# Substitutions in an antibody Fv modelled against a carboxymuconolactone decarboxylase-like protein

The starting design is an antibody Fv that sits with its three heavy-chain CDR loops against a helical surface of the target, a bacterial carboxymuconolactone decarboxylase-like domain-containing protein. All structures and binding effects described here are computed, and none has been measured.

Target sequence: MARIPLIEQRNQVEPGGEAAFDLIAESRGKVLGPFAALLHSPELAGRTAHLGAYIRFESGLSGEIRELAILTVARQMDCRYEWAMHVPLARKAGVREEAIIAIRAHRAPAGLTDDEAQIVGYVSQLLASHRVDEETYRALEARLGLRALVELTATAGYYGMIACTLNAFDVMPGPADERLPV

Starting design: VH: EVQLVESGGGLVKPGGSLRLSCAASGFLFEYYAMNWVRQAPGKGLEWVSSIKVFSGSSYYPDSLKGRFTISRDSAKNSLYLQMNSLRADDTAVYYCARIRQVETPKLILAPKYWGQGTLVTVSS VL: QPVLTQPPSVSGAPGQRITISCTGSSSILGADNFVHWYQQLPGTAPKLLIYGNDQRPSGVPDRFSGSKSGTSASLAITGLQAEDEADYYCQSAHGKHGLILTFGTGTKVTVL

Modelled complex:
């Protein structure tokens, strides 16, 4: 059970927050997960949803690279909700099942292709040691170019913030959802 | 509630200019893509222009590029269509529409909310 | 200019099922293009009836349905009613980000 009430209905949002609720509900069909928590601050929730839409639908990253990064954040942050929601999306984006298994089990880079290990390694270093070594940095800048590298970095930070929200307020996935052992 | 109210239509001579306005209310204006769509008397719907939410990138059919410009002013919650070098075949009711964005595995963008339209008549 | 072709008119008796076709080139009605449908009553603005090929907005009766296969889309109306007499348009969303639109030629539905 979450630590705070989850705002999943329009009448639960504070007065004046209805437009932010509607923005999120209209695009997603339902208000769930991190946005149900964030809507205790409606303007924050609206801005967070807007940035998330850019990252998910408008950035120059391939779906495969984006979902690899997100799964890595979820694993590094032990975020069960984020993992559960993104495993199906990663499969749809073409992420190999062996890569998902390797990330879930903390076996990276074992079981990853070289290209997958670059993405997972970049995000893991950034979150765990807060710096990316020169070899990893240069390889990804050469492969992706500067714009996409900035977008990869921002994706990791964005989903780090989402993971903080989910973890701080104990927002948990359903019992039938993909599991992340912690 | 979402409301869109178009204005600025009227009678104009060929070669002239008009600026249409669309006053928006009931939603966070800057977070939605928007369109202009026109309909000549007794004819079907024709796309005129779209404007993207964040970058303000705009899109036009090839036949209208260079003559028509879509823009928005978030401080005034208003969408605009600047129409230059008008011709008789630009005579139409012009609708402002707000797009509904739906996040599935792919992003679906559909004009859902429409104003009542404003009539532009281009005639000598 | 790309074109989405619809029959100019379709008619049916109350209670019948009718369909309206929408066809176009693969550049605007291919696998990656969404199709939307609009109902326009006389003297009014269009109303979104179907989006994303087959999704019904809240408040639209379930007797309206959409489908898409290959370069063809279809709107079906079952249980036809007098108030369904209107013009109907398909619309392709295509190009970068789906912000380039093509409307169909329109179909007048007459209820006999």
């Amino acid at each position: 059970m979450a630590r705070i009430p989850l705002i999943e209905q329009r009448n639960q949002v504070e007065p004046g927050g209805e437009a932010a609720f509607d923005l999120i509900a209209e695009s997603r069909g339902k208000v769930l997960g991190p946005f149900a928590a964030l809507l205790h601050s409606p303007e924050l929730a609206g801005r967070t949803a807007h940035l998330g839409a850019y990252i998910r639908f408008e950035s120059g990253l391939s779906g495969e690279i984006r979902e690899l990064a997100i799964l890595t954040v979820a694993r590094q942050m032990d975020c069960r909700y984020e993992w559960a929601m993104h495993v199906p999306l990663a499969r749809k984006a073409g992420v190999r099942e062996e890569a998902i298994i390797a990330i879930r089990a903390h076996r990276a880079p074992a079981g990853l292709t070289d290209d997958e290990a670059q993405i997972v390694g970049y995000v893991s270093q950034l979150l765990a040691s807060h710096r990316v070594d020169e070899e990893t940095y240069r390889a990804l800048e050469a492969r992706l170019g500067l714009r996409a590298l900035v977008e990869l970095t921002a994706t990791a930070g964005y989903y780090g913030m989402i993971a903080c929200t989910l973890n701080a307020f104990d927002v948990m996935p359903g019992p039938a959802d993909e599991r992340l052992p912690v | 509630e979402v409301q869109l109210v178009e204005s600025g239509g009227g009678l104009v001579k060929p070669g002239g200019s008009l600026r249409l306005s669309c006053a928006a209310s009931g939603f966070l204006f800057e977070y939605y893509a928007m369109n202009w769509v026109r309909q000549a008397p007794g004819k079907g719907l024709e796309w005129v222009s779209s404007i993207k939410v964040f970058s303000g990138s705009s899109y036009y059919p090839d036949s209208l590029k260079g003559r028509f410009t879509i823009s928005r002013d978030s401080a005034k919650n208003s969408l605009y269509l600047q129409m230059n070098s008008l011709r008789a075949d630009d005579t139409a009711v012009y609708y402002c529409a707000r797009i509904r964005q739906v996040e599935t595995p792919k992003l679906i963008l559909a004009p859902k909310y429409w104003g009542q339209g404003t009539l532009v008549t281009v005639s000598s | 200019q790309p074109v989405l072709t619809q029959p100019p008119s379709v008619s049916g008796a109350p209670g019948q099922r009718i369909t309206i076709s929408c066809t176009g080139s693969s550049s605007i009605l291919g696998a990656d293009n969404f199709v939307h449908w609009y109902q326009q009553l006389p003297g009014t603005a269009p109303k979104l009836l179907i989006y994303g090929n087959d999704q019904r907005p809240s408040g639209v009766p379930d007797r309206f349905s959409g489908s898409k296969s290959g370069t063809s889309a279809s709107l079906a109306i079952t249980g036809l009613q007098a108030e369904d007499e209107a013009d109907y348009y398909c619309q392709s969303a295509h190009g970068k980000h789906g912000l380039i639109l093509t409307f169909g030629t329109g179909t007048k539905v007459t209820v006999l």

Residues are numbered sequentially along each chain, without an antibody numbering scheme. In CDR-H1, heavy-chain L28 rests on target A19 and A20, while heavy-chain Y31 and Y32 meet target L23, with Y31 also reaching target H50. In CDR-H2, heavy-chain F54 lies against that same histidine and heavy-chain K52 forms a salt bridge with target E58.

CDR-H3 supplies the rest. Heavy-chain R98 and R100 engage target E26, heavy-chain E103 pairs with target R28 and R56, and heavy-chain P105 and L107 lie against target K92 and F57, respectively. Each new design is made from, and compared with, the best one so far, called the parent.

## The salt bridges of CDR-H3 and CDR-H2

Heavy-chain R98Y is predicted to destabilize the complex greatly. In the parent, the arginine forms a salt bridge with target E26. Tyrosine can donate a hydrogen bond but has no positive charge, so loss of the ion pair is a likely cause. The design cannot be placed reliably on the target, which leaves the tyrosine's contacts unknown, and R98 is retained.

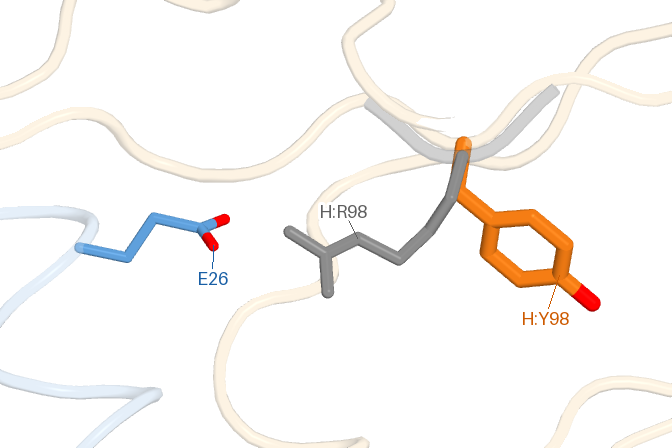
Heavy-chain R98Y is shown near target E26, with the variant laid onto the parent's pose, the old side chain in gray, the new one in orange and the target residue in blue. The close-ups each come from a single predicted structure, whose polar contacts are dashed; only those that persist from model to model count as bonds in the text.

With heavy-chain E103T, the modelled interaction gets much weaker. The glutamate bridges target R28 and R56, packs against target S27, R28 and F57, and shares a main-chain hydrogen bond with S27. No dependable binding pose emerges for the threonine design. A short, neutral side chain presumably cannot replace a carboxylate held between two arginines, and the substitution is dropped.

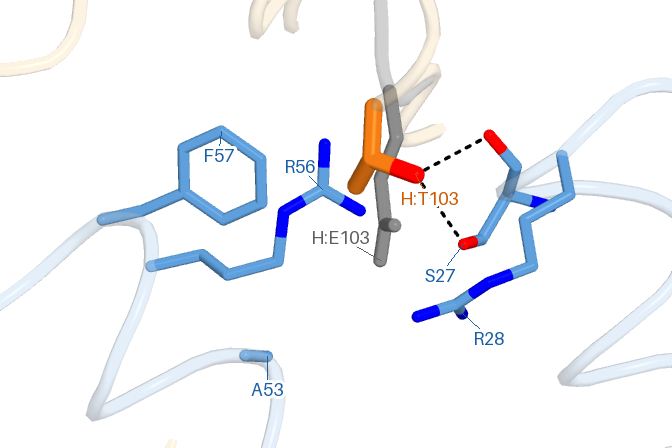
Heavy-chain E103T is shown with target S27, R28, A53, R56 and F57.

The heavy-chain K52R/Q101P design is predicted to bind far more weakly. In the parent, K52 pairs with target E58, and Q101 only grazes target E26, S27 and A53; the new arrangement is too uncertain to describe. Arginine preserves the charge, whereas proline removes a backbone NH and could distort CDR-H3. That makes proline the more suspicious change chemically, but this design cannot separate the two. The parent stands.

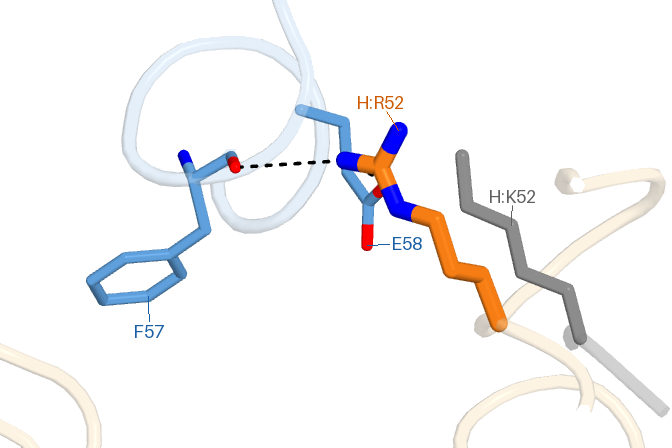
Heavy-chain K52R is shown beside target F57 and E58.

## The CDR-H3 loop along target S27, F57 and K92

Heavy-chain L107D is predicted to be severely damaging. Leucine offers a nonpolar surface to the ring of target F57. Aspartate would shrink that surface and bring a charge that is costly to shield from water. This remains an inference, since the model finds no convincing placement for the design, and leucine stays.

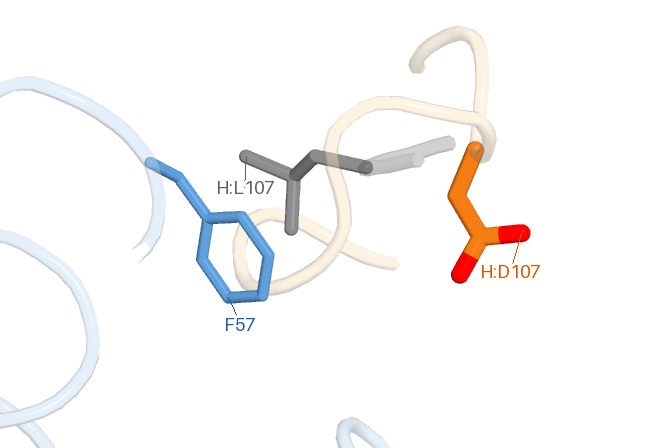
Heavy-chain L107D is shown with target F57.

Heavy-chain P105L is expected to hurt considerably. The parent's proline lies against target K92, while the leucine design has no trustworthy pose from which to read contacts. A bulkier hydrophobic side chain may be a poor match for the surroundings of this charged lysine. The substitution is not carried forward.

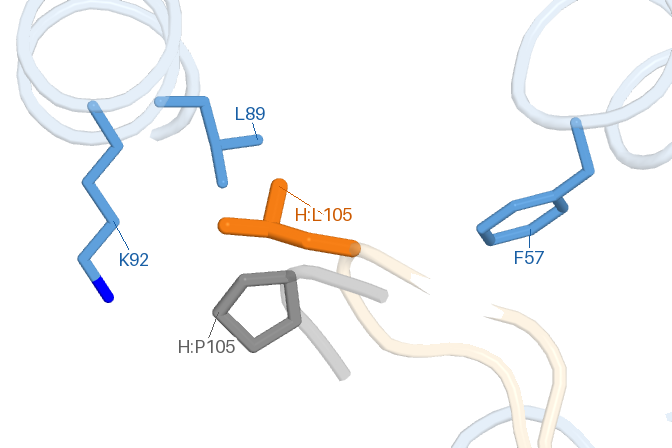
Heavy-chain P105L is shown with target F57, L89 and K92.

For heavy-chain V102A, the modelled interaction becomes far weaker. Valine and alanine both make only glancing contact with target E26 and S27, and the design even gains packing between heavy-chain V53 and target H50. The contacts therefore do not explain the result. The branched valine may help to shape the loop, and it is kept.

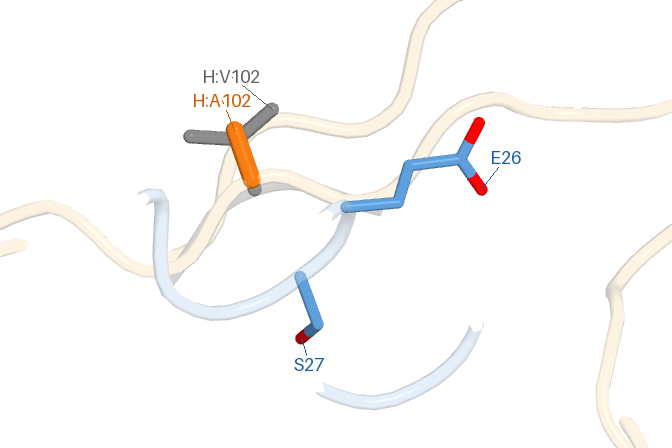
Heavy-chain V102A is shown next to target E26 and S27.

Heavy-chain Q101K/K106G is predicted to destabilize the complex markedly. K101 gains packing and a main-chain hydrogen bond with target S27, which the glutamine only brushes. Position 106 stays at the fringe of target F57, and heavy-chain V53 again meets target H50. These contacts do not account for the decline. Glycine might loosen the loop, but neither substitution is tested alone, and both are discarded.

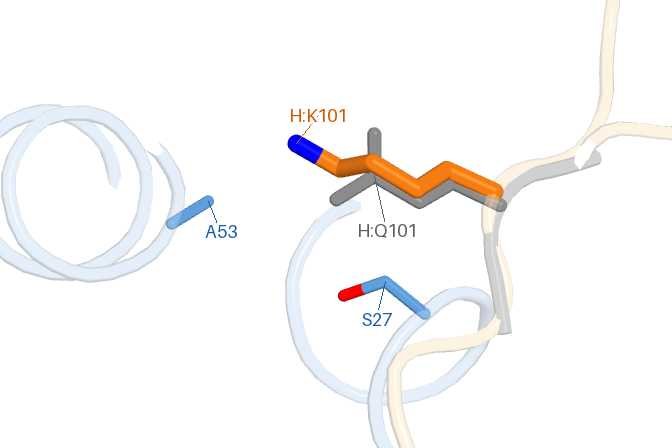
Heavy-chain Q101K is shown with target S27 and A53.

The heavy-chain I99F/L107Y design is predicted to bind much more weakly. In the parent, I99 has marginal contact with target E26 and L107 rests on target F57. With both aromatic residues present, the binding geometry is unresolved. Either ring could crowd the loop or the interface, so the loss cannot be assigned to one of them, and the parent is unchanged.

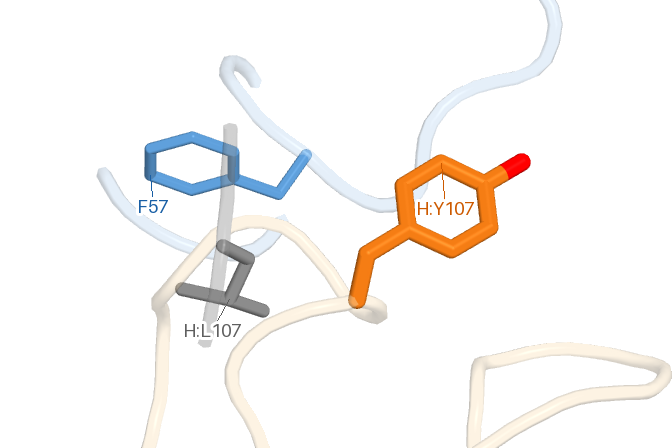
Heavy-chain L107Y is shown near target F57, with the variant laid onto the parent's pose.

Heavy-chain P105D is predicted to be advantageous, and this design becomes the parent. Where proline packs against target K92, aspartate only skims K92 and target F57. Elsewhere, heavy-chain V53 gains packing against target H50, and heavy-chain E103 loses its packing against target R28 while keeping the salt bridge. Attraction between the carboxylate and the nearby lysine could explain why aspartate fares better than leucine, although this model shows no salt bridge between them.

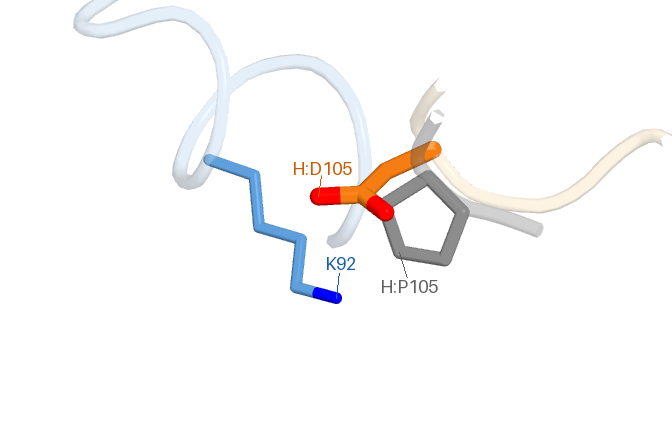
Heavy-chain P105D is shown beside target K92.

## CDR-H2 and CDR-H3 around target H50 and E58

Heavy-chain Q101R is predicted to be tolerated, with binding about level with the parent's. In place of the glutamine's faint contacts, arginine packs against target S27 and forms a salt bridge with target E58. The backbone of heavy-chain T104 also gains a hydrogen bond to target R56. The cost of ordering and desolvating a long charged side chain may offset these additions, and Q101 is retained.

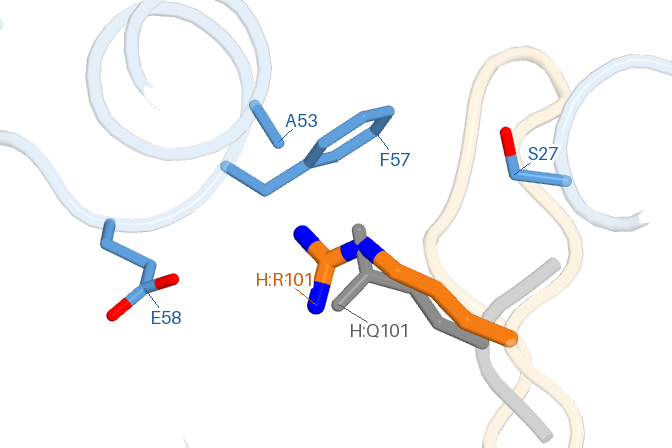
Heavy-chain Q101R is shown with target S27, A53, F57 and E58.

With heavy-chain K52R/F54Y, the modelled interaction gets stronger, and both substitutions join P105D in the parent. R52 preserves the salt bridge with target E58. Heavy-chain Y54 keeps the ring contact with target H50, adds packing against target Y54 and E58, and hydrogen-bonds to the backbone of target H50 and Y54. Further hydrogen bonds link the backbone of heavy-chain T104 to target R56, and light-chain H97 to target E58.

The added hydroxyl is a plausible contributor, but the gain belongs to the pair. The result also shows that arginine can be accommodated at heavy-chain position 52, which adds to the suspicion about proline in K52R/Q101P.

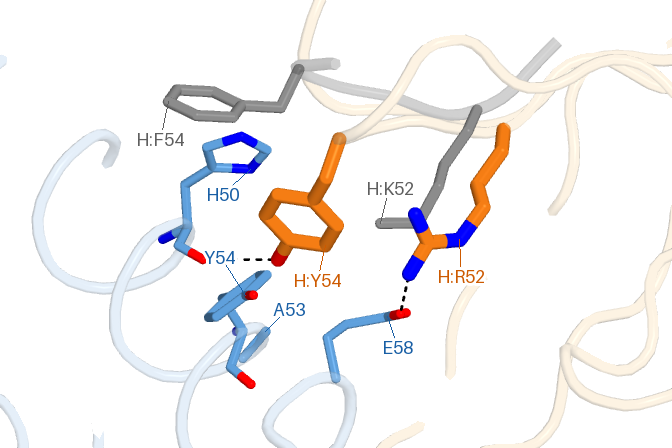
Heavy-chain K52R/F54Y is shown with target H50, A53, Y54 and E58.

Heavy-chain Q101R, introduced into this new parent, leaves predicted binding essentially unchanged. This time the arginine merely brushes target E26, S27, A53 and E58, much as glutamine brushes the first three, and it forms no salt bridge. Similar outcomes with and without that bridge suggest that it contributes little. The parent keeps its glutamine.

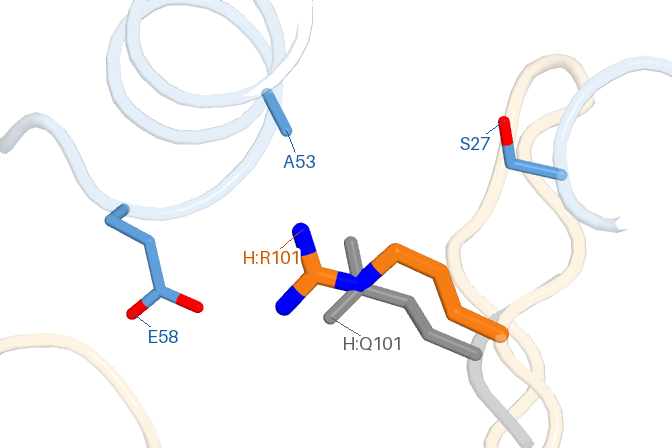
Heavy-chain Q101R is shown near target S27, A53 and E58.

Heavy-chain S55D is predicted to stabilize the complex and is carried forward. Neither serine nor aspartate makes a persistent contact with the target. The neighbouring heavy-chain Y54 actually loses its hydrogen bonds to the backbone of target H50 and Y54, along with its packing against target Y54. The contacts thus leave the gain unexplained; a change in CDR-H2 conformation or in longer-range electrostatics is possible.

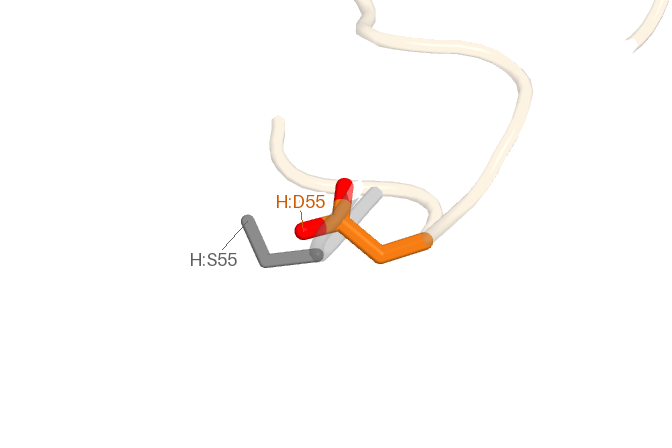
Heavy-chain S55D is shown with the old binder laid onto the new pose and no target residue close enough to be drawn.

## CDR-H1 and the contacts with target F57 and E58

Heavy-chain Y32H/L107R is expected to hurt severely. The parent's Y32 lies against target L23 and its L107 against target F57, whereas the new design settles into no reliable pose. Histidine offers a smaller, more polar ring, and arginine puts a charge at a nonpolar contact. Either could weaken hydrophobic packing, and neither is adopted.

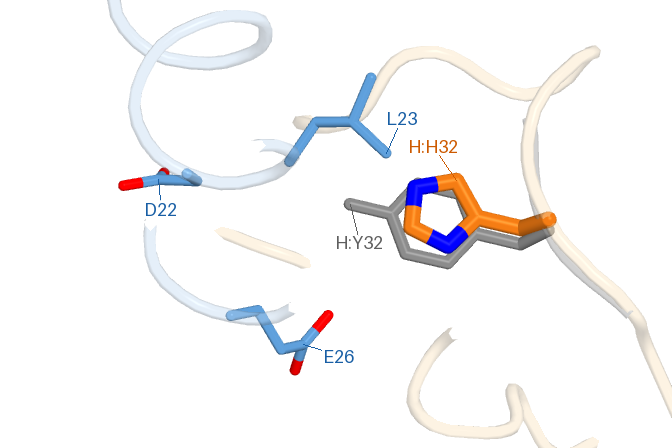
Heavy-chain Y32H is shown with target D22, L23 and E26.

Light-chain H97Y is predicted to be tolerated, with no clear gain or loss. In the current parent, the histidine packs against target E58; tyrosine keeps that contact and adds a hydrogen bond to the same glutamate. Such a bond may simply replace one with water, giving little net benefit. The parent remains as it is.

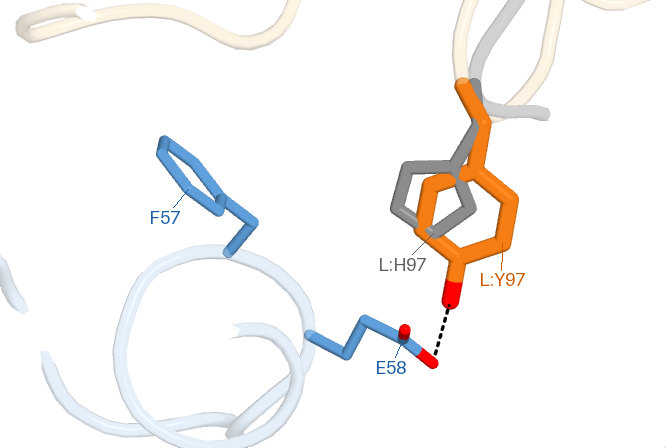
Light-chain H97Y is shown beside target F57 and E58.

The heavy-chain L28Y design is predicted to bind more weakly. Both side chains rest on target A19 and A20, so the contact partners alone give no reason for the difference. The small nonpolar patch formed by two alanines may suit leucine better than a large ring with a polar tip. L28 is retained.

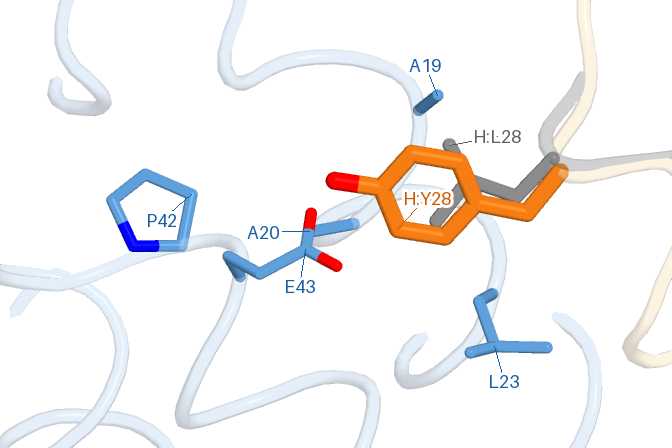
Heavy-chain L28Y is shown with target A19, A20, L23, P42 and E43.

## The interface as a whole

The best design overall carries heavy-chain K52R/F54Y/S55D/P105D with an unchanged light chain. It is predicted to bind much more tightly than the starting design, and its interface is modelled with confidence.

Final design: VH: EVQLVESGGGLVKPGGSLRLSCAASGFLFEYYAMNWVRQAPGKGLEWVSSIRVYDGSSYYPDSLKGRFTISRDSAKNSLYLQMNSLRADDTAVYYCARIRQVETDKLILAPKYWGQGTLVTVSS VL: QPVLTQPPSVSGAPGQRITISCTGSSSILGADNFVHWYQQLPGTAPKLLIYGNDQRPSGVPDRFSGSKSGTSASLAITGLQAEDEADYYCQSAHGKHGLILTFGTGTKVTVL

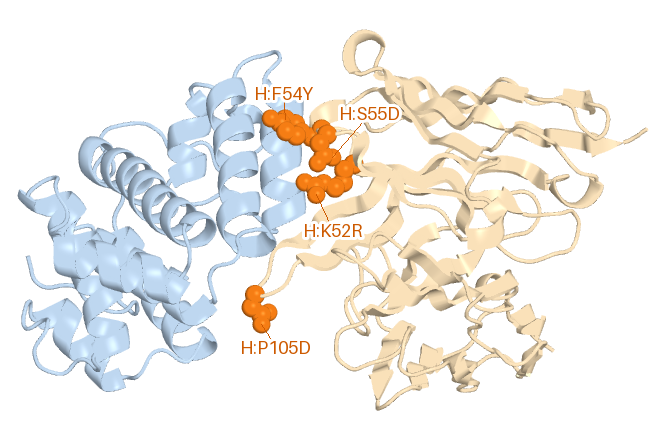
The whole final complex is shown with the target in pale blue, the binder in pale orange and the side chains that differ from the start as orange spheres.

In this complex, heavy-chain D105 packs against target K92 and forms a salt bridge with it, supporting the electrostatic reading of P105D. Heavy-chain Y113, which is never substituted, also hydrogen-bonds to target E26.

The predictions favor a binder that complements the target's charges at specific sites. On the heavy chain, this means arginine at 98 for target E26, glutamate at 103 for target R28 and R56, aspartate at 105 for target K92, and a basic residue at 52 for target E58. Nonpolar packing completes the fit, with heavy-chain L28 on target A19 and A20, heavy-chain Y31 and Y32 on target L23, and heavy-chain L107 on target F57. In CDR-H2, the preferred combination is R52 with Y54, whose ring meets target H50, plus aspartate at 55, which appears to act indirectly.

The predictions disfavor replacing the charges at heavy-chain 98 and 103 with the neutral residues tried, shortening heavy-chain V102 to alanine, and placing leucine at heavy-chain 105 or tyrosine at heavy-chain 28. Every design that replaces heavy-chain L107 is expected to bind far more weakly, although only aspartate is tested alone. Proline at heavy-chain 101 and glycine at heavy-chain 106 warrant caution on the evidence of paired substitutions. Extra polar contacts to target E58 from heavy-chain 101 or light-chain 97 bring no clear predicted gain, so the models favor preserving the core ion pairs and nonpolar contacts over simply adding more.